The site on vibriobactin-specific isochorismatase poses a problem of mixed chemistry. Much of it is built from loops, in which aromatic and aliphatic side chains lie beside charged groups and exposed backbone. A helical binder must cover the nonpolar surface without depriving the polar groups of partners. Here an 84-residue minibinder is varied one substitution at a time, and each mutant is compared with the working design, the best obtained up to that point. All structures and binding effects are computed rather than measured, and may be mistaken.

Target sequence: MNTTFVDDIRGTIMLIRAADSALVIIDMQERLVPAMQAPARTIRNARTLMACAQEMAVPVVMTEQYPSGLGRTVPDLKPGPDAVVLSKMHFSCMEDTHFAAHFRALGRKQAVLAGMEAHVCVLQTAASLIEEGFEVFVVSDATASRTLESEHACIARLSAAGAGIATTEMVVFEWLGQAGTPAFKKLLPLIK

Starting binder sequence: LSREQRAAIRELEREEAELERQVDELFARHDEEKAEAAREDGAGDEKNKAINKQLKQEAIGEFWLLMIRAIPILNAQAAIIRAG

In silico complex, binder last:
């Protein structure tokens, strides 16, 4: 971590801003999803994040780990026209040359992460992004592993490393910023 | 690329192909085990769900172990390309 951000965090909690963030959906693939803790909730929350990101013009990048083995991203998470789906073999998305080049080109300083497995690709991607100086937020109820122990250890390590831990509803409300807008009314049914 | 570099690339490609075959065999075996369990225990719906979940989790664990072997192959390929 570079120390140049001291003035940016003085006296404030860092909120997620639609204009400053990108959504990364990690490895939510056909053979991986069913093995996770709470797969239906995790997919539902990822879909909500993607719908809100589209409405708020937040760029979405999706990854697939070795899709010839794990399959493609589940059909519940059909990418919008502006979303990019990139395959990878490294666990950290930032160690994949194509992902890293694409993500840096977005010019967004906040990374909002969801996906699986929490303790493998999500953890290592978050760590790489923190090291590179991004503000990282992990959406815990849209992130999963095969065991609760791995999910909890991932969240604890990332929180200690300075990542923001969020839920889906937190992200949606922070992106929207206020009640009563057309965007808020359109997206409210998704957050129930 | 030199003759030696091309030979190294071909060997890494063979290792990659072998890894792909092992992943295919893993999931073919998993799919067969899941189908066999469903035929044997057809009446025990809740028990079948637990067994199927465990089999999926075991297959994913094995998949990650195979993926660990992929990283050195990728790094070696990149090192050869950068040297060329």
């Amino acid at each position: 971590m570079n120390t140049t951000f001291v003035d940016d965090i003085r006296g404030t909690i860092m909120l997620i801003r639609a204009a400053d963030s990108a959504l990364v959906i990690i490895d939510m693939q056909e053979r991986l999803v069913p093995a996770m803790q709470a797969p239906a909730r995790t997919i539902r929350n990822a879909r909500t994040l993607m719908a809100c990101a589209q409405e708020m013009a937040v760029p979405v990048v999706m990854t697939e780990q070795y899709p010839s083995g794990l399959g493609r991203t589940v059909p519940d998470l059909k990418p919008g026209p502006d979303a990019v789906v990139l395959s990878k073999m490294h666990f950290s998305c930032m160690e994949d040359t194509h992902f890293a080049a694409h993500f840096r080109a977005l010019g967004r300083k906040q990374a909002v992460l969801a996906g699986m497995e929490a303790h493998v690709c999500v953890l290592q991607t978050a760590a790489s992004l923190i090291e590179e100086g991004f503000e990282v937020f992990v959406v815990s109820d849209a992130t999963a592993s095969r065991t609760l122990e791995s999910e909890h250890a991932c969240i604890a390590r990332l929180s200690a490393a300075g990542a923001g831990i969020a839920t889906t509803e937190m992200v949606v409300f922070e992106w929207l910023g206020q009640a009563g807008t057309p965007a808020f009314k359109k997206l409210l049914p998704l957050i129930k | 690329l030199s003759r030696e570099q091309r030979a190294a690339i071909r060997e890494l490609e063979r290792e990659e192909a072998e890894l792909e075959r092992q992943v295919d065999e893993l999931f073919a075996r998993h799919d067969e085990e899941k189908a066999e369990a469903a035929r044997e225990d057809g009446a025990g719906d809740e028990k079948n769900k637990a067994i199927n979940k465990q089999l999926k989790q075991e297959a994913i664990g094995e998949f990650w172990l195979l993926m660990i072997r992929a990283i050195p192959i990728l790094n070696a390929q990149a090192a050869i390309i950068r040297a060329g």

The starting binder meets the target through two helices. Helix 1 presents E20, V23, F27 and D31 to the region around target R31, Y66, G69 and L70. Helix 2, from K53 to L74, runs from target P34 and A35, past L32 and E117, to the target loop bearing M89, H90 and F91.

## Methionine at position 68

The substitution I68→M, in helix 2, is predicted to be affinity-neutral. Methionine rests against target F91 just as isoleucine does, which suggests that either nonpolar chain can cover this part of the ring. Nearby, binder I71 gains contact with target F91 and binder N75 forms a hydrogen bond to target H90, without a net benefit. The working design keeps I68.

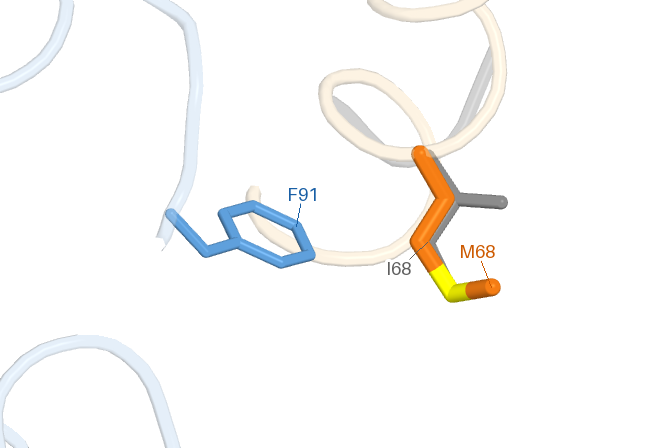
I68→M beside target F91, with the old side chain in gray, the new one in orange and the target in blue. The close-ups each come from a single predicted structure, whose polar contacts are dashed; the text follows the consensus of the predictions, so the two can differ.

## Tryptophan at position 63

For F63→W, the prediction flags a large fall in affinity. Binder F63, in helix 2, nestles against target Q65, Y66 and L70, whereas the tryptophan cannot be placed with confidence. The larger indole may not fit a space that accommodates a phenyl ring, although the uncertain geometry leaves this tentative. F63 is retained.

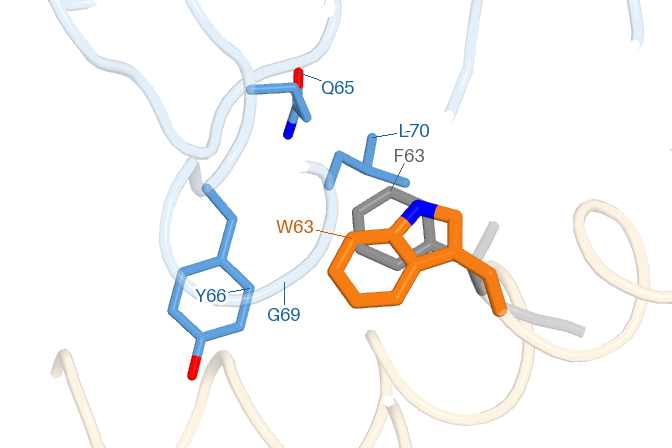
F63→W with target Q65, Y66, G69 and L70.

## Aspartate at position 56

K56→D is expected to improve binding. On helix 2, the lysine lies against target P34 and A35; the shorter aspartate keeps the contact with A35, which binder I60 now also reaches. Removing a long, positively charged chain may let the helix settle more comfortably, but the aspartate gains no salt bridge that would explain the result. This mutant becomes the working design.

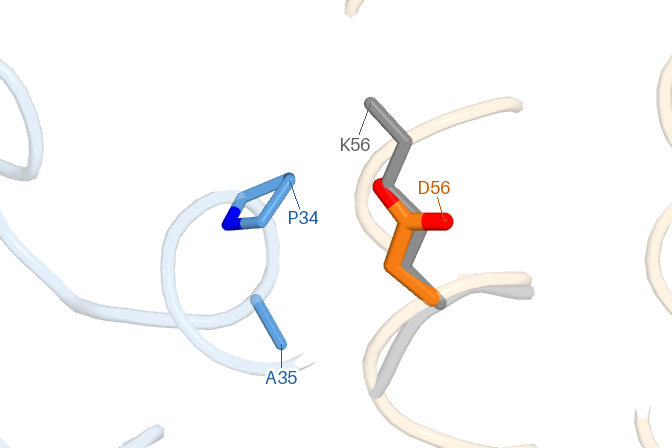
K56→D beside target P34 and A35.

## Isoleucine at position 70

In the modelled complex, the A70→I mutant binds more favorably than the working design. Alanine at this helix 2 position only grazes target M89, and isoleucine lightly brushes both M89 and Y66. More changes elsewhere: binder I71 gains target M89 and F91, and binder D56 gains target P34, while binder W64 and L74 lose target V120 and H90, respectively. The benefit may therefore come from adjusted packing around the larger side chain. I70 is carried forward with D56.

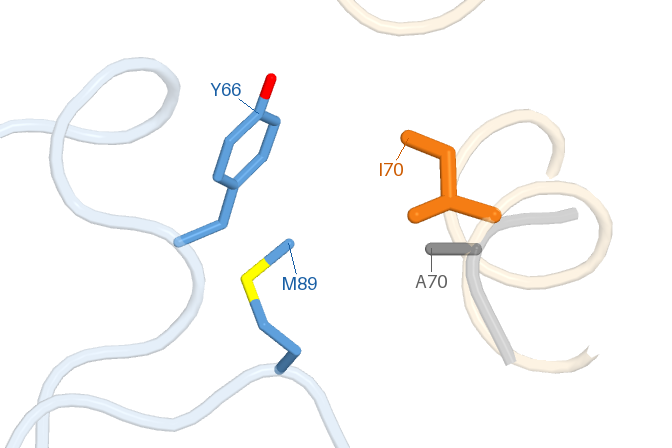
A70→I near target Y66 and M89.

## Arginine at position 20

On this prediction, E20→R would make binding no different. Both side chains extend from helix 1 to lie against target Y66. Since reversing the charge has no evident effect, the contact probably relies on the methylene groups that glutamate and arginine have in common. E20 stays.

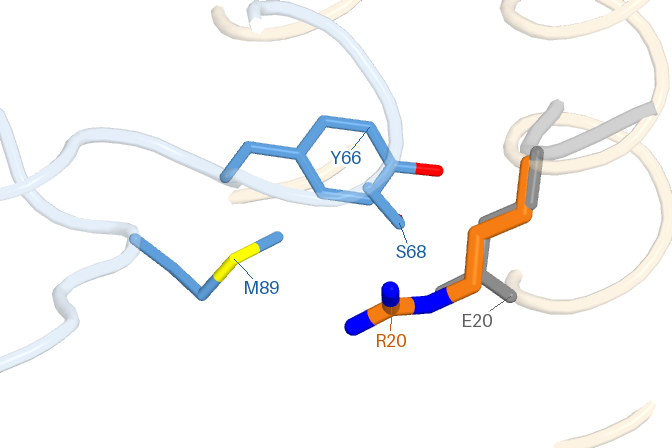
E20→R with target Y66, S68 and M89.

## Glutamine at position 60

Set against the working design, the I60→Q mutant is judged far worse in predicted binding. Binder I60, on helix 2, sits among target L32, A35 and R146; glutamine keeps L32 and R146 but loses A35. The likely larger cost is chemical, since an amide held against leucine and the arginine stem gives up water with no evident hydrogen bond in return. The substitution is not kept.

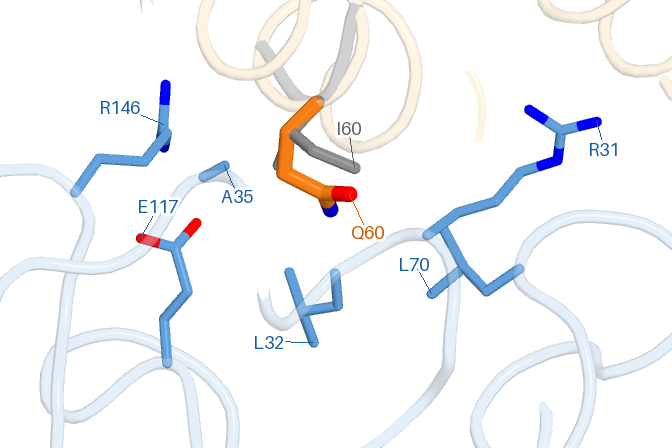
I60→Q among target residues including L32, A35 and R146.

## Aspartate at position 75

N75→D is classed as neutral for predicted affinity. Asparagine at this helix 2 position forms a hydrogen bond to target H90 in the working design, and aspartate preserves it. Both offer an oxygen acceptor, and the added charge appears to bring no advantage. The binder retains N75.

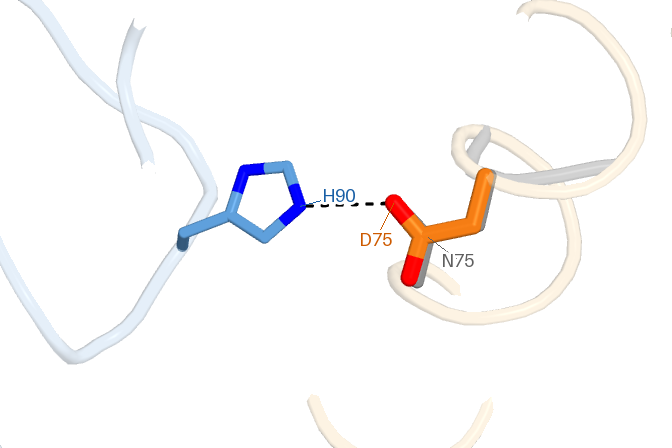
N75→D beside target H90.

## Tyrosine at position 64

With W64→Y, computed affinity stays essentially flat. The tryptophan projects from helix 2 to meet target L32, Q65, F91, E117 and C121, with a hydrogen bond to E117. Tyrosine keeps that bond while contacting target F91, E117, V120 and R146, although binder K53 and D56 lose contacts around target P34 and A35. An aromatic ring bearing a hydrogen-bond donor thus seems adequate in either form. W64 remains in place.

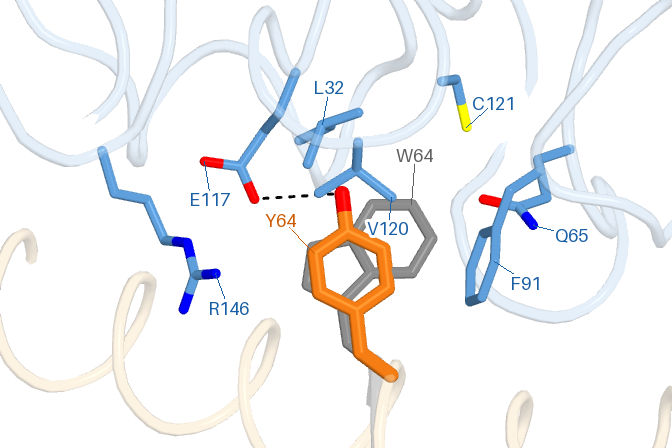
W64→Y among target residues including L32, F91, E117 and R146.

## Tryptophan at position 23

V23→W is expected to weaken binding greatly. The valine, on helix 1, rests against target Y66, whereas tryptophan lies against target G69 and forms a hydrogen bond to its backbone. Binder W64 gains target V120, but binder F27 loses target L70, binder D31 its salt bridge to target R31, and binder K53 its bond to the target P34 backbone. The bulky ring plausibly displaces its neighbors at a cost the new bond cannot repay. V23 is kept.

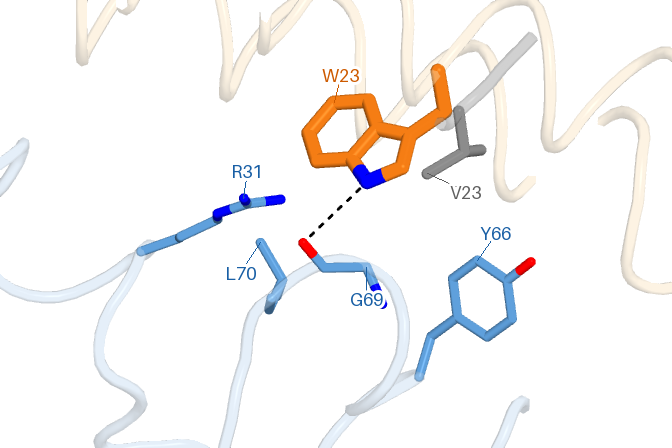
V23→W with target R31, Y66, G69 and L70.

## Isoleucine at position 53

Modelled with the target, the K53→I mutant binds about as favorably as the working design. The lysine, on helix 2, touches target A35 and forms hydrogen bonds to the backbone of target P34 and M36; isoleucine merely skims P34. These bonds may be worth little overall because water competes for the same groups. The working design is unchanged.

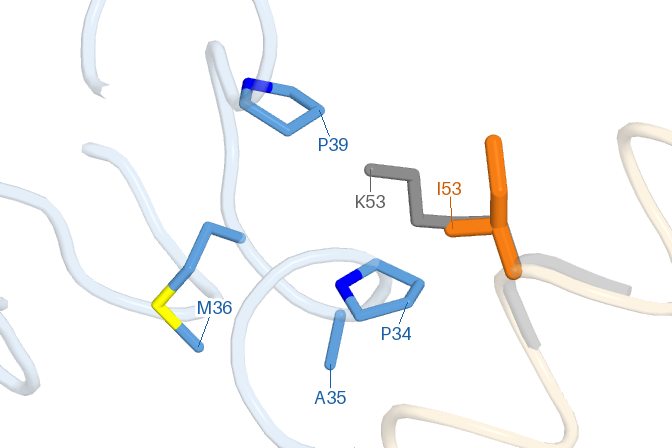
K53→I near target P34, A35, M36 and P39.

## Alanine at position 18

By this prediction, E18→A would make no appreciable difference to binding. Neither residue makes sustained contact with the target from this helix 1 position. Alanine also suits a helix well, so the substitution probably disturbs neither fold nor interface. E18 is retained.

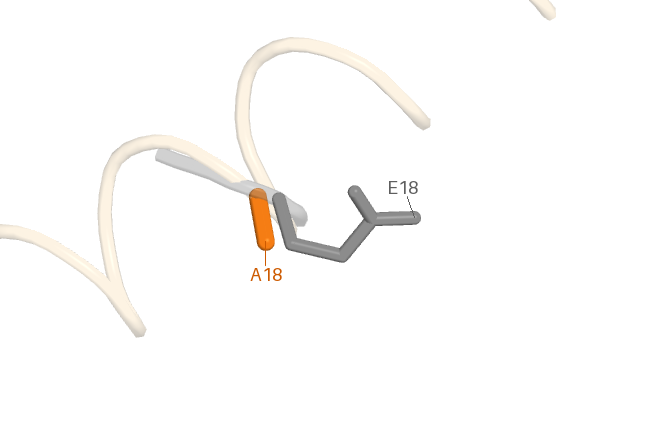
E18→A, with no target residue near enough to be drawn.

## Aspartate at position 30

Compared with the working design, the H30→D mutant is judged equivalent in computed binding. Histidine and aspartate alike make only glancing contact from helix 1 with target R31, so the new negative charge yields no salt bridge. Binder W64 gains target V120, while binder K53 and D56 lose contacts around target P34 and A35. H30 stays.

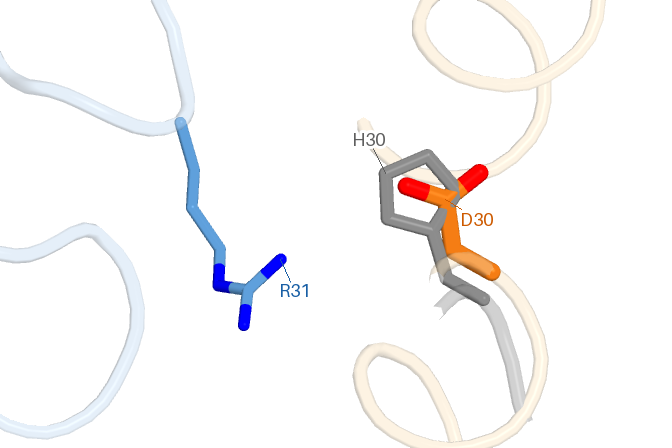
H30→D near target R31.

## Leucine at position 20

The predicted effect of E20→L on affinity is neutral. Leucine takes over the glutamate's contact with target Y66; binder W64 gains target V120, and binder D56 and I60 lose target P34 and A35, respectively. Acidic, basic and nonpolar residues all fare alike here, consistent with a contact that needs only some aliphatic surface. The substitution is not carried forward.

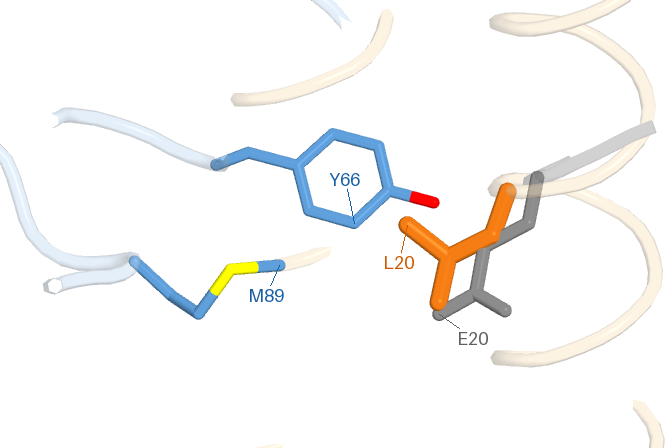
E20→L with target Y66 and M89.

## Leucine at position 67

M67→L registers a fall in predicted affinity. From helix 2, methionine spans target Y66, M89 and F91. Leucine keeps F91 and meets target Q65, but loses Y66 and M89. Binder F63 and W64 also lose target Q65 and C121, respectively, and binder K53 its bond to target P34. A shorter, branched chain apparently cannot reproduce the reach and flexibility of methionine, which is retained.

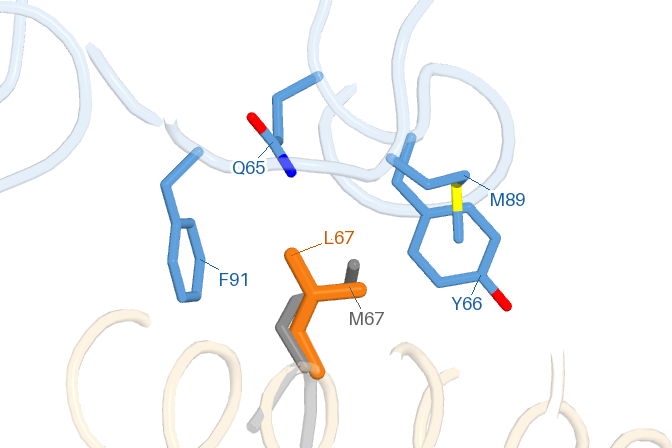
M67→L among target Q65, Y66, M89 and F91.

## Arginine at position 53

K53→R is expected to leave binding much as it is. Arginine exchanges the lysine's interactions with target P34, A35 and M36 for a hydrogen bond to target Q37, and binder D56 loses target P34. Together with the isoleucine mutant, this suggests that no particular hydrogen bond is required here. K53 remains.

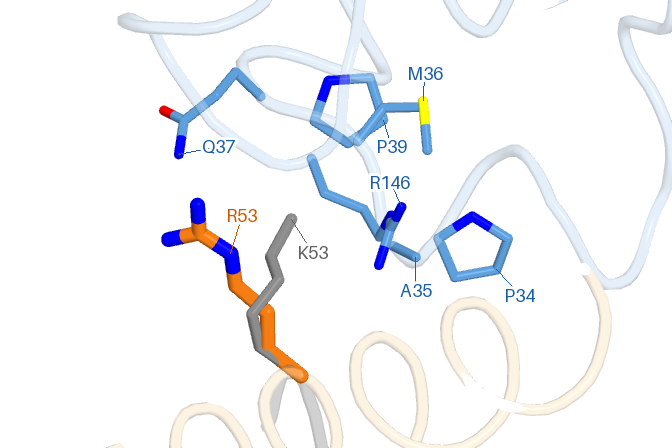
K53→R near target residues including P34, A35, M36 and Q37.

## Tyrosine at position 27

In the computed complex, the F27→Y mutant binds less favorably than the working design. Phenylalanine on helix 1 covers target R31, G69 and L70, but tyrosine no longer meets L70. Binder K53, D56 and I60 also lose contacts with target P34 or A35. Accommodating the hydroxyl may shift the ring away from the nonpolar leucine. The binder keeps F27.

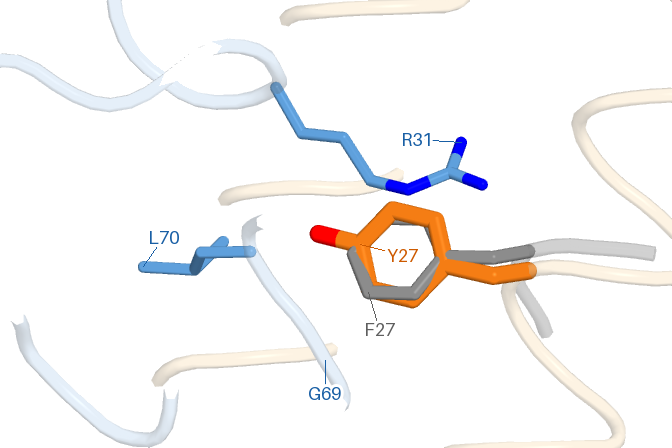
F27→Y with target R31, G69 and L70.

## Glutamate at position 57

As predicted here, Q57→E would make binding neither stronger nor weaker. The glutamine, on helix 2, lies against target A35 and R146 and forms hydrogen bonds to their backbones. Glutamate, lacking the amide donor, keeps only the packing against R146, and binder K53 loses its bond to target P34. Attraction to the arginine might compensate, but the contacts do not explain this tolerance. Q57 is kept.

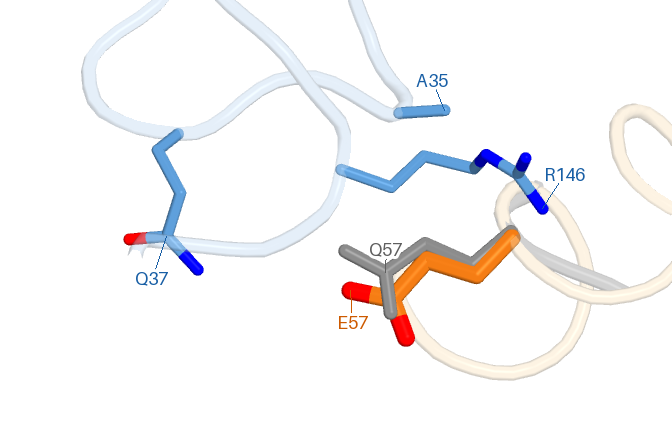
Q57→E with target A35, Q37 and R146.

## Phenylalanine at position 71

Assessed against the working design, the I71→F mutant has far worse predicted binding. Isoleucine on helix 2 fits against target M89, H90 and F91. Phenylalanine loses M89, and the hydrogen bond between binder N75 and target H90 disappears, although binder W64 gains target V120. The rigid ring is probably too large to sit closely against this loop. I71 is retained.

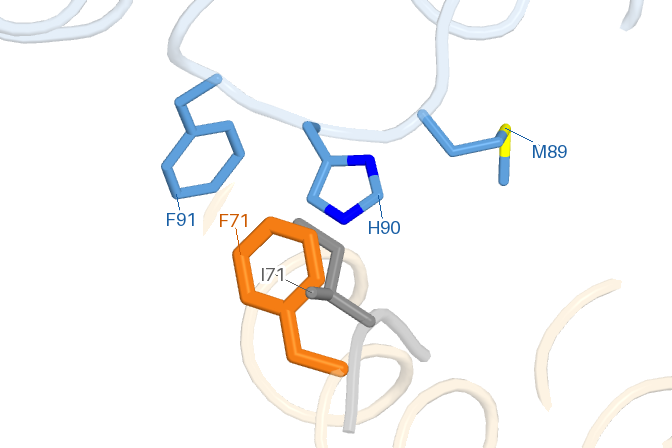
I71→F beside target M89, H90 and F91.

## The resulting design and the demands of the site

The best design overall carries K56→D + A70→I and is predicted to bind far better than the starting design.

Its sequence is: LSREQRAAIRELEREEAELERQVDELFARHDEEKAEAAREDGAGDEKNKAINKQLDQEAIGEFWLLMIRIIPILNAQAAIIRAG

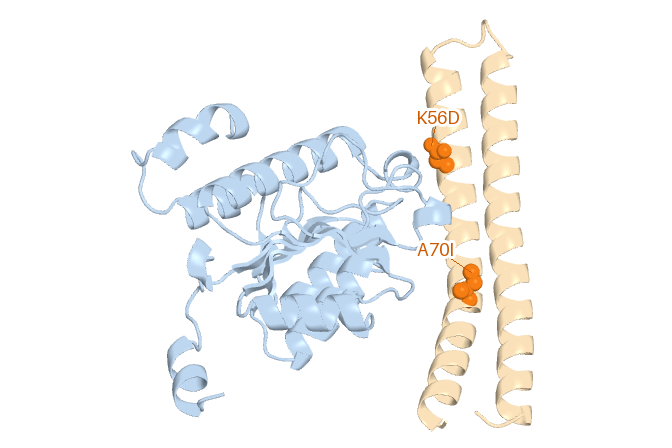
The whole final complex, with the target in pale blue, the binder in pale orange and the side chains introduced by K56→D + A70→I as orange spheres.

The predictions favor a closely fitted nonpolar face on helix 2: isoleucine at binder position 60 against target L32, A35 and R146; phenylalanine at 63 against target Q65, Y66 and L70; flexible methionine at 67 across target Y66, M89 and F91; and isoleucine at 71 against the target loop from M89 to F91. Binder position 64 accepts tryptophan or tyrosine, each hydrogen-bonded to target E117. Alongside this face, aspartate is preferred to lysine at 56 and isoleucine to alanine at 70. On helix 1, the predictions favor a compact valine at 23 against target Y66 and phenylalanine at 27 reaching target L70.

Binder positions 18, 20, 30, 53, 57, 68 and 75 tolerate the substitutions examined, even where hydrogen bonds are lost. What the predictions advise against is bulkier aromatic side chains at 23, 63 and 71, added polar groups at 27 and 60, and a shorter, branched chain at 67.